User: The target is a DUF3783 domain-containing protein from Anaerocolumna: MKETIVLFNIPVREKRLKIGKALLPLGIAVKAADKKDYLQSIDYLAGYKDMSGIKDIYDGSELEGEMIVMAGLSGAKMETVLTALKKAGVQKTCLKAVLTDTNRFWTAPELYEELIKEYNKMNEQP

The starting design is a 67-residue minibinder: MSEEEIEELVEDYMRMGPSYQDGVLRHVEDPELRRAFLEARERGDRERMRELLREMLRGIFERMARR

This is the structural model for those sequences.
């Protein structure tokens, strides 16, 4: 499995390029998802193409915030990726997920809504 | 790896939720450590979660350093 980072709703081109430049020497592929493709599964957007894509175009709203999905990363590279994101100006509150057997079939809007719920639960006062 | 770097990773995992945290769990070789973390998360024991994350991350980086 190729180590891959998928970017969602990071509209500033220079930020996307900074992320790519930081991760290129580490052998990590960086893909920027296009909103028109948000009917596709996360698995498809990450490049695991064992199925045909959906021909329909997503015409809904963009995500309300930035989201990043990490696929196939070794544990040792997680720290390096987080450092690169910080240097590129990605805030600590940017929603992040790893690709799993559960979420690989979801769409980006579905995943985003789940991550919002998880974030809110983790950051409520005990 | 420095203790400061470990703490930054711990807080990043604590800021997110299971969809991110599960990424580190698959790199933990000790099944008892993995189980303990899942139990602490289920009961909302945040300080125990942090302790276990530190241990998981140290183990991952110690294995890497031996290679």
């Amino acid at each position: 499995m190729k180590e891959t980072i998928v970017l969602f709703n990071i509209p500033v081109r220079e930020k996307r390029l900074k992320i790519g430049k930081a991760l290129l020497p580490l052998g990590i592929a960086v893909k920027a998802a296009d909103k028109k493709d948000y009917l596709q599964s996360i698995d498809y957007l990450a490049g695991y193409k064992d199925m045909s894509g959906i021909k329909d175009i997503y015409d809904g709203s963009e995500l309300e915030g930035e989201m990043i999905v990490m696929a196939g990363l070794s544990g040792a590279k997680m720290e390096t990726v987080l450092t690169a994101l910080k240097k590129a100006g990605v805030q600590k509150t940017c929603l992040k997920a790893v690709l799993t057997d559960t979420n690989r079939f979801w769409t980006a809007p579905e995943l985003y809504e789940e991550l919002i719920k998880e974030y809110n639960k983790m950051n409520e006062q005990p | 790896m420095s203790e400061e770097e470990i703490e930054e990773l711990v807080e990043d995992y604590m800021r997110m939720g299971p969809s991110y945290q599960d990424g580190v769990l698959r790199h933990v070789e000790d099944p008892e450590l993995r189980r303990a973390f899942l139990e602490a998360r289920e009961r909302g024991d945040r300080e125990r979660m942090r302790e276990l994350l530190r241990e998981m991350l140290r183990g991952i980086f110690e294995r890497m350093a031996r290679r």

Where does it sit?

Expert: It lies against the target's helical residues from G75 to L82, the strand from L95 to V98, and helical E118, Y119, M122 and N123. Every structure and effect on binding here is a computed prediction, not a measurement.

User: The first trial is D12E. In binder helix 1, D12 touches target L82 and forms a salt bridge with target K96. Is the variant worse at binding?

Expert: Yes, it is predicted to be worse. It has no reliable pose, so I can only suggest that the longer side chain misplaces the charge.

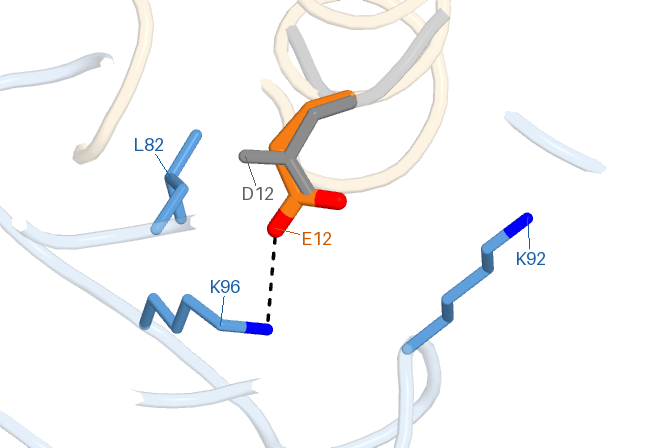
D12E near target L82, K92 and K96, with the old side chain gray, the new one orange and target residues blue. Throughout, dashed lines are the polar contacts of just the one model drawn; the text counts only contacts that most of the models share.

User: F61, in binder helix 4, rests on target A76. Does F61L make a weaker binder?

Expert: No, predicted binding is about unchanged. Leucine makes no lasting contact, suggesting the ring adds little. The starting sequence remains the working design.

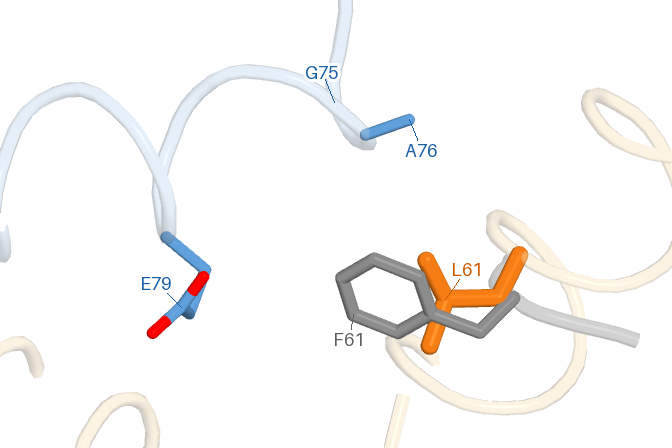
F61L beside target G75, A76 and E79.

User: R15, in binder helix 1, touches target Y119 and like-charged K92, and its backbone hydrogen-bonds to target N123. Does R15V weaken or strengthen the association?

Expert: It weakens it in the prediction, leaving the placement uncertain. Short, branched valine may lack the reach, and it suits helices poorly.

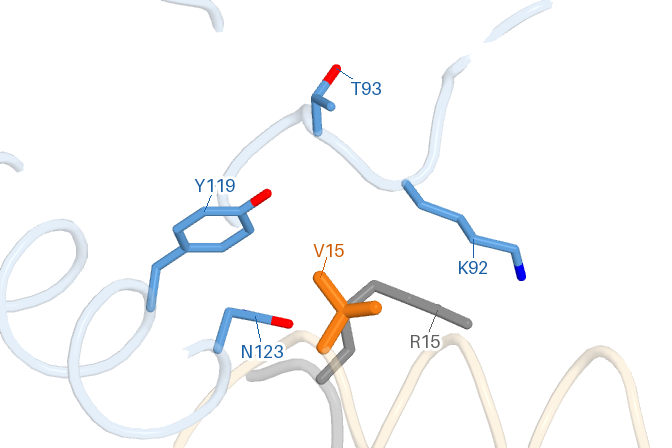
R15V beside target K92, Y119 and N123.

User: M64, in binder helix 4, leans on target A76. What happens with M64A?

Expert: Predicted binding increases, and this becomes the working design. Alanine only grazes A76. Less bulk may ease the fit, though the contacts don't establish why.

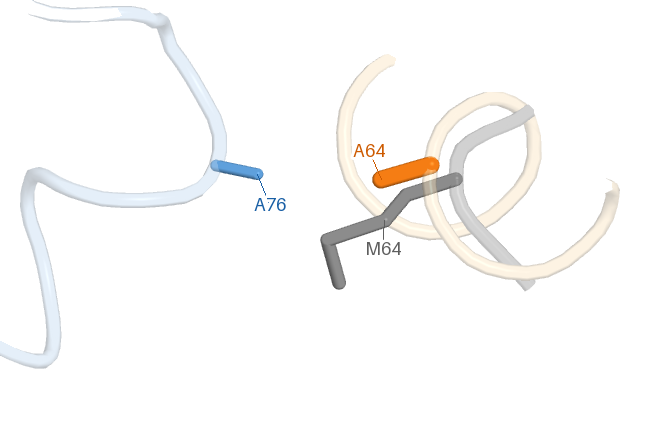
M64A beside target A76.

User: Binder loop residue G17 brushes target E118 and M122. After G17R, does the binder attach better?

Expert: No, it is expected to attach far less well, and no dependable pose emerges. The loop may need glycine's small size or backbone freedom.

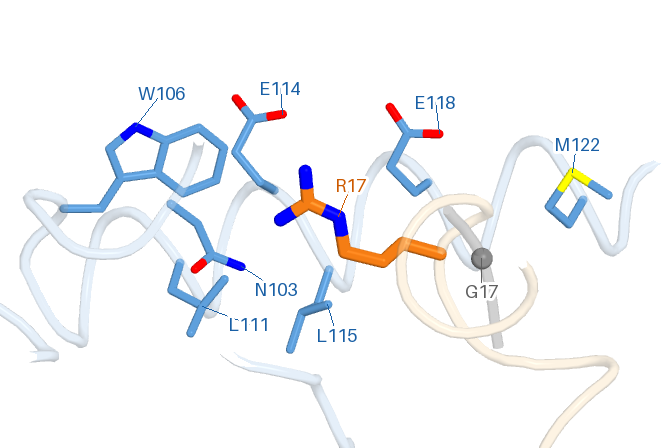
G17R near target L115, E118 and M122.

User: M16, in binder helix 1, nestles against target L95, K96 and Y119. Is M16I an upgrade or a downgrade?

Expert: A large predicted downgrade. Isoleucine still touches L95 and K96, but trades packing against Y119 for a hydrogen bond between backbones. Branching probably fits poorly here.

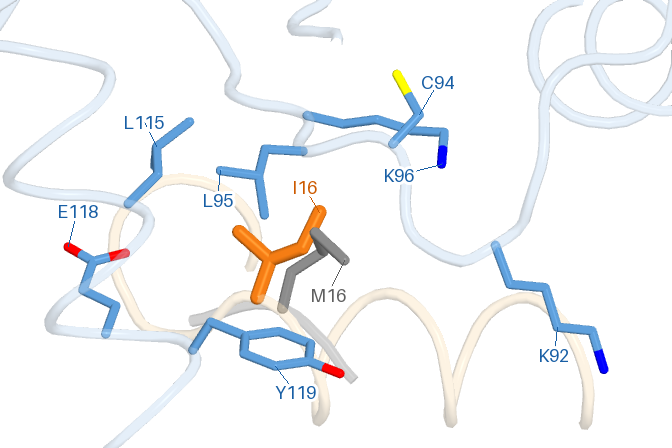
M16I among target L95, K96 and Y119.

User: L9, in binder helix 1, contacts target E79 and L82. Is L9E worse than the working design?

Expert: Yes, modelled binding is worse. Both packing contacts go, and the new negative charge sits near E79, which likely repels it.

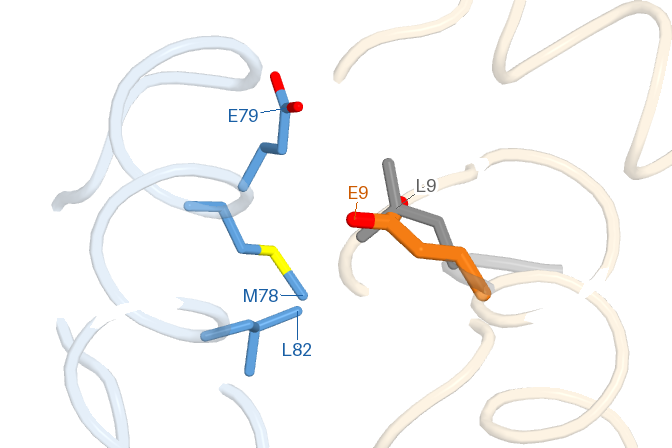
L9E near target M78, E79 and L82.

User: Binder R15 still lies against target K92 and bonds to target N123. Does R15E make a weaker binder?

Expert: Yes, weaker by prediction. Glutamate forms a salt bridge with K92, but the N123 bond disappears, and target K86 switches partners from binder E8 to D12. The new attraction apparently cannot replace what arginine provides.

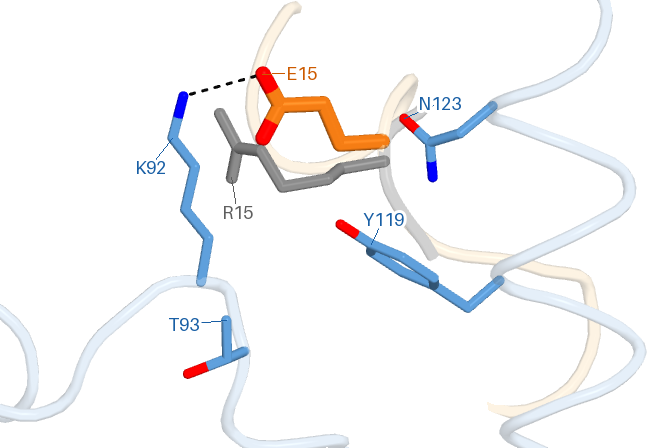
R15E beside target K92, Y119 and N123.

User: R26, in binder helix 2, hydrogen-bonds to the backbone of target L99. Does R26N weaken or strengthen the association?

Expert: Neither, as computed, so R26 stays. Asparagine makes no persistent contact, which suggests that bond is dispensable.

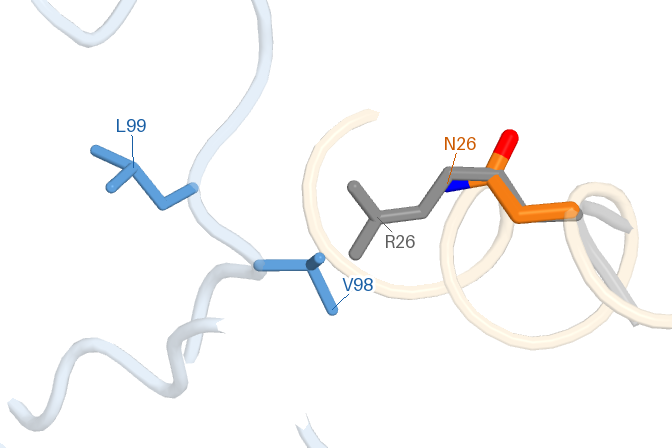
R26N near target V98 and L99.

User: Back to binder M16, against target L95, K96 and Y119: what happens with M16W?

Expert: Predicted binding drops sharply, and the binder finds no convincing position. Tryptophan's rigid rings are probably too bulky.

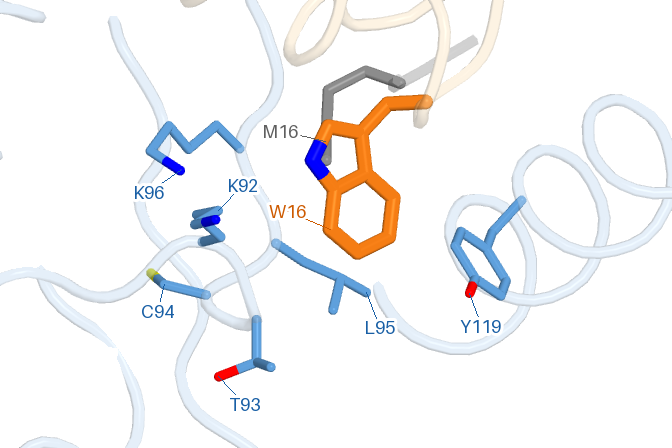
M16W among target L95, K96 and Y119.

User: With M16L, facing those same target residues, does the binder attach better?

Expert: No, less well in the model. Leucine keeps target K96 and Y119 but loses L95, and binder D12 loses its salt bridge. Methionine's slender, flexible chain seems to matter beyond being hydrophobic.

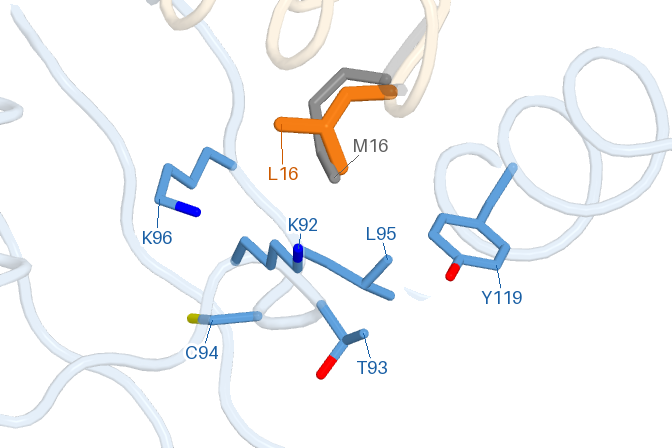
M16L among target L95, K96 and Y119.

User: With M64A in place, binder F61 touches target A76 and E79. Is F61L an upgrade or a downgrade here?

Expert: Neither; it is a predicted sideways move, and F61 stays. Leucine only skims A76, again suggesting that the ring's contacts matter little.

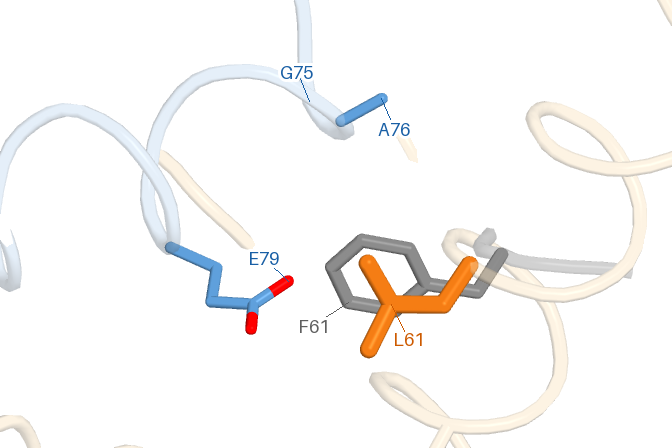
F61L beside target G75, A76 and E79.

User: R15K keeps the binder's positive charge where arginine meets target K92 and N123. Is it worse at binding?

Expert: Yes, it is predicted to be far worse. The backbone bond to N123 survives, but the K92 contact goes, as do binder D12's contacts with target L82 and K96. Charge alone seems no substitute for arginine's broad, flat tip.

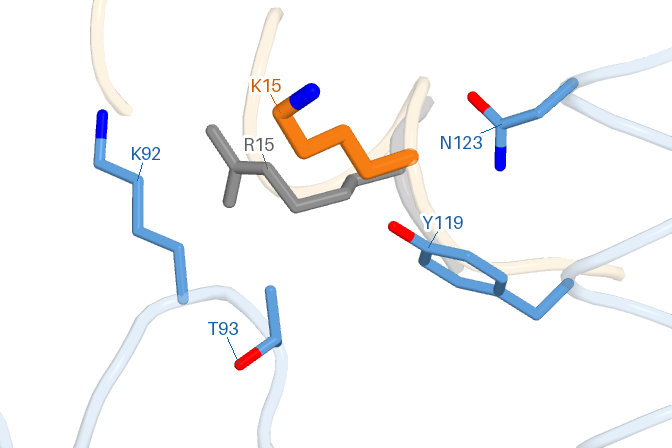
R15K beside target K92, Y119 and N123.

User: Y20, in binder helix 2, sits against target M70, M78, K96 and A97. Does Y20H make a weaker binder?

Expert: Yes, much weaker by prediction, with no trustworthy pose. Histidine may be too polar for this largely hydrophobic patch.

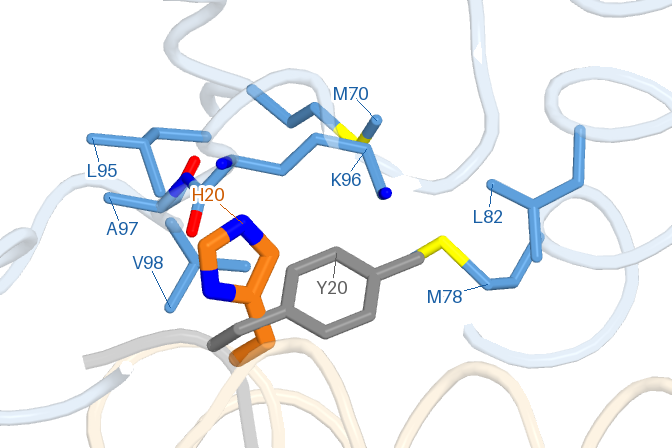
Y20H laid onto the earlier design's pose, near target M70, M78, K96 and A97.

User: At binder G17, lightly touching target E118 and M122, does G17T weaken or strengthen the association?

Expert: It greatly weakens the modelled association, and the pose is unresolved. With both threonine and arginine costly, there may be little room for a side chain.

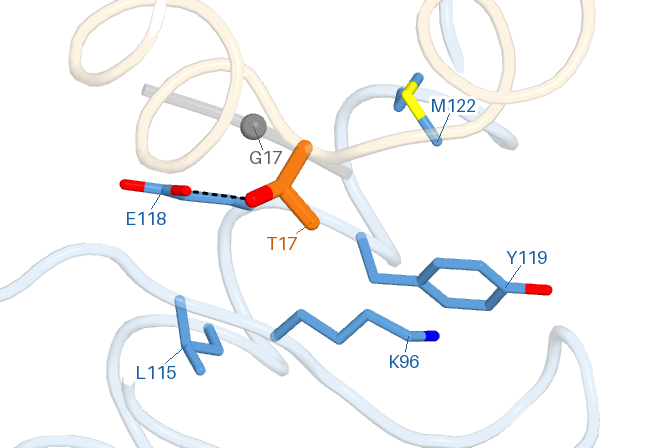
G17T near target E118, Y119 and M122.

User: Y13, in binder helix 1, only grazes target M78. What happens with Y13K?

Expert: Predicted binding increases, so the working design becomes Y13K+M64A. Lysine forms a salt bridge with target E79, which also gains a contact from binder L57 and is no longer near the binder's negative E5. Better charge matching likely explains the gain.

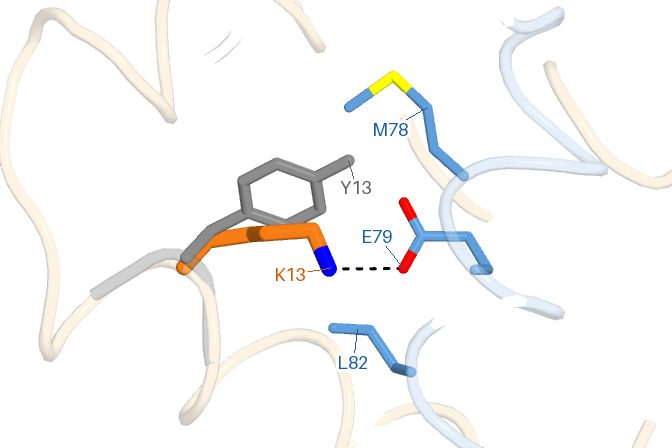
Y13K near target M78, E79 and L82.

User: Binder R15 now also hydrogen-bonds to the backbone of target K92. After R15Q, does the binder attach better?

Expert: No, it is expected to attach less well. Glutamine keeps the packing on K92 and the bond to target N123, but not the bond to K92. The backbone link between binder S19 and target V98 also goes. Arginine may help hold its neighbours in position.

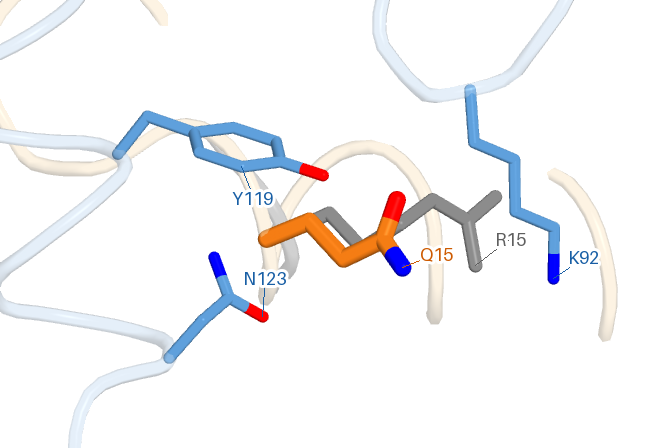
R15Q beside target K92, Y119 and N123.

User: Binder Y20 now rests on target M70 and K96. Is Y20L an upgrade or a downgrade?

Expert: A predicted upgrade, and the mutation is kept. Leucine touches only K96, and binder D12 leaves target L82, but binder L9, M14 and S19 gain contacts with target L82, M122 and A97, respectively. A compact side chain that is hydrophobic, unlike histidine, may let the surrounding interface settle.

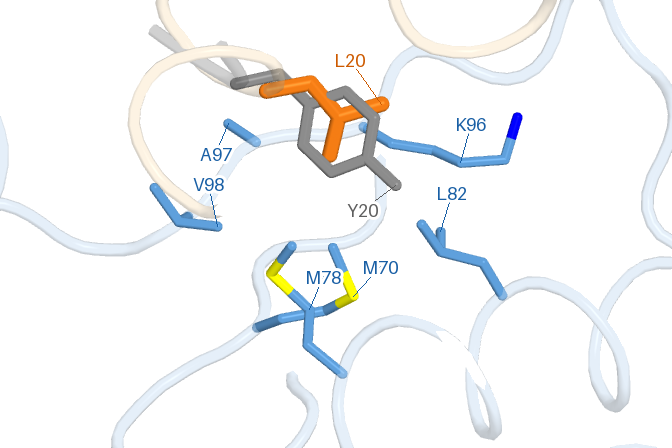
Y20L near target M70, M78, K96 and A97.

User: Which design comes out best overall?

Expert: Y13K+Y20L+M64A, predicted to bind far better than the start, with a confidently modelled interface: MSEEEIEELVEDKMRMGPSLQDGVLRHVEDPELRRAFLEARERGDRERMRELLREMLRGIFERAARR

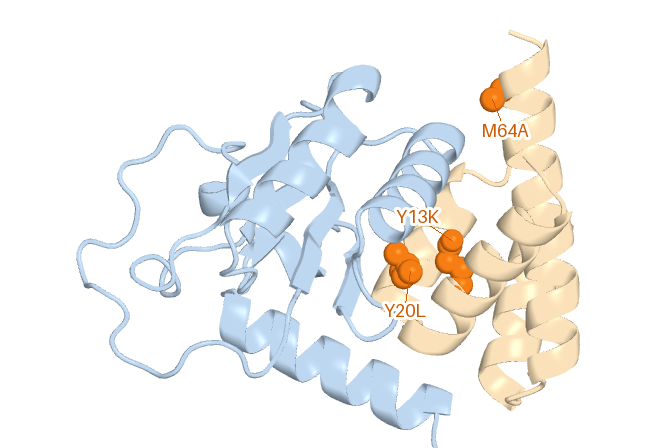
The final complex, with the target pale blue, the binder pale orange and the Y13K+Y20L+M64A side chains as orange spheres.

User: What does this target want from a binder?

Expert: The predictions favor a core of binder R15, M16 and G17: arginine against target K92, flexible methionine against target L95, K96 and Y119, and glycine in the loop. Nearby, binder S19 hydrogen-bonds to target V98 and E118, though no trial tests it.

Around that core, they favor leucine at binder positions 9 and 20, aspartate over glutamate at 12, lysine at 13 to pair with target E79, and a small alanine at 64. Binder positions 26 and 61 tolerate the mutations tried.

They argue against replacing binder R15 or G17, branched or bulky side chains at 16, histidine at 20, and a negative charge at 9 facing target E79.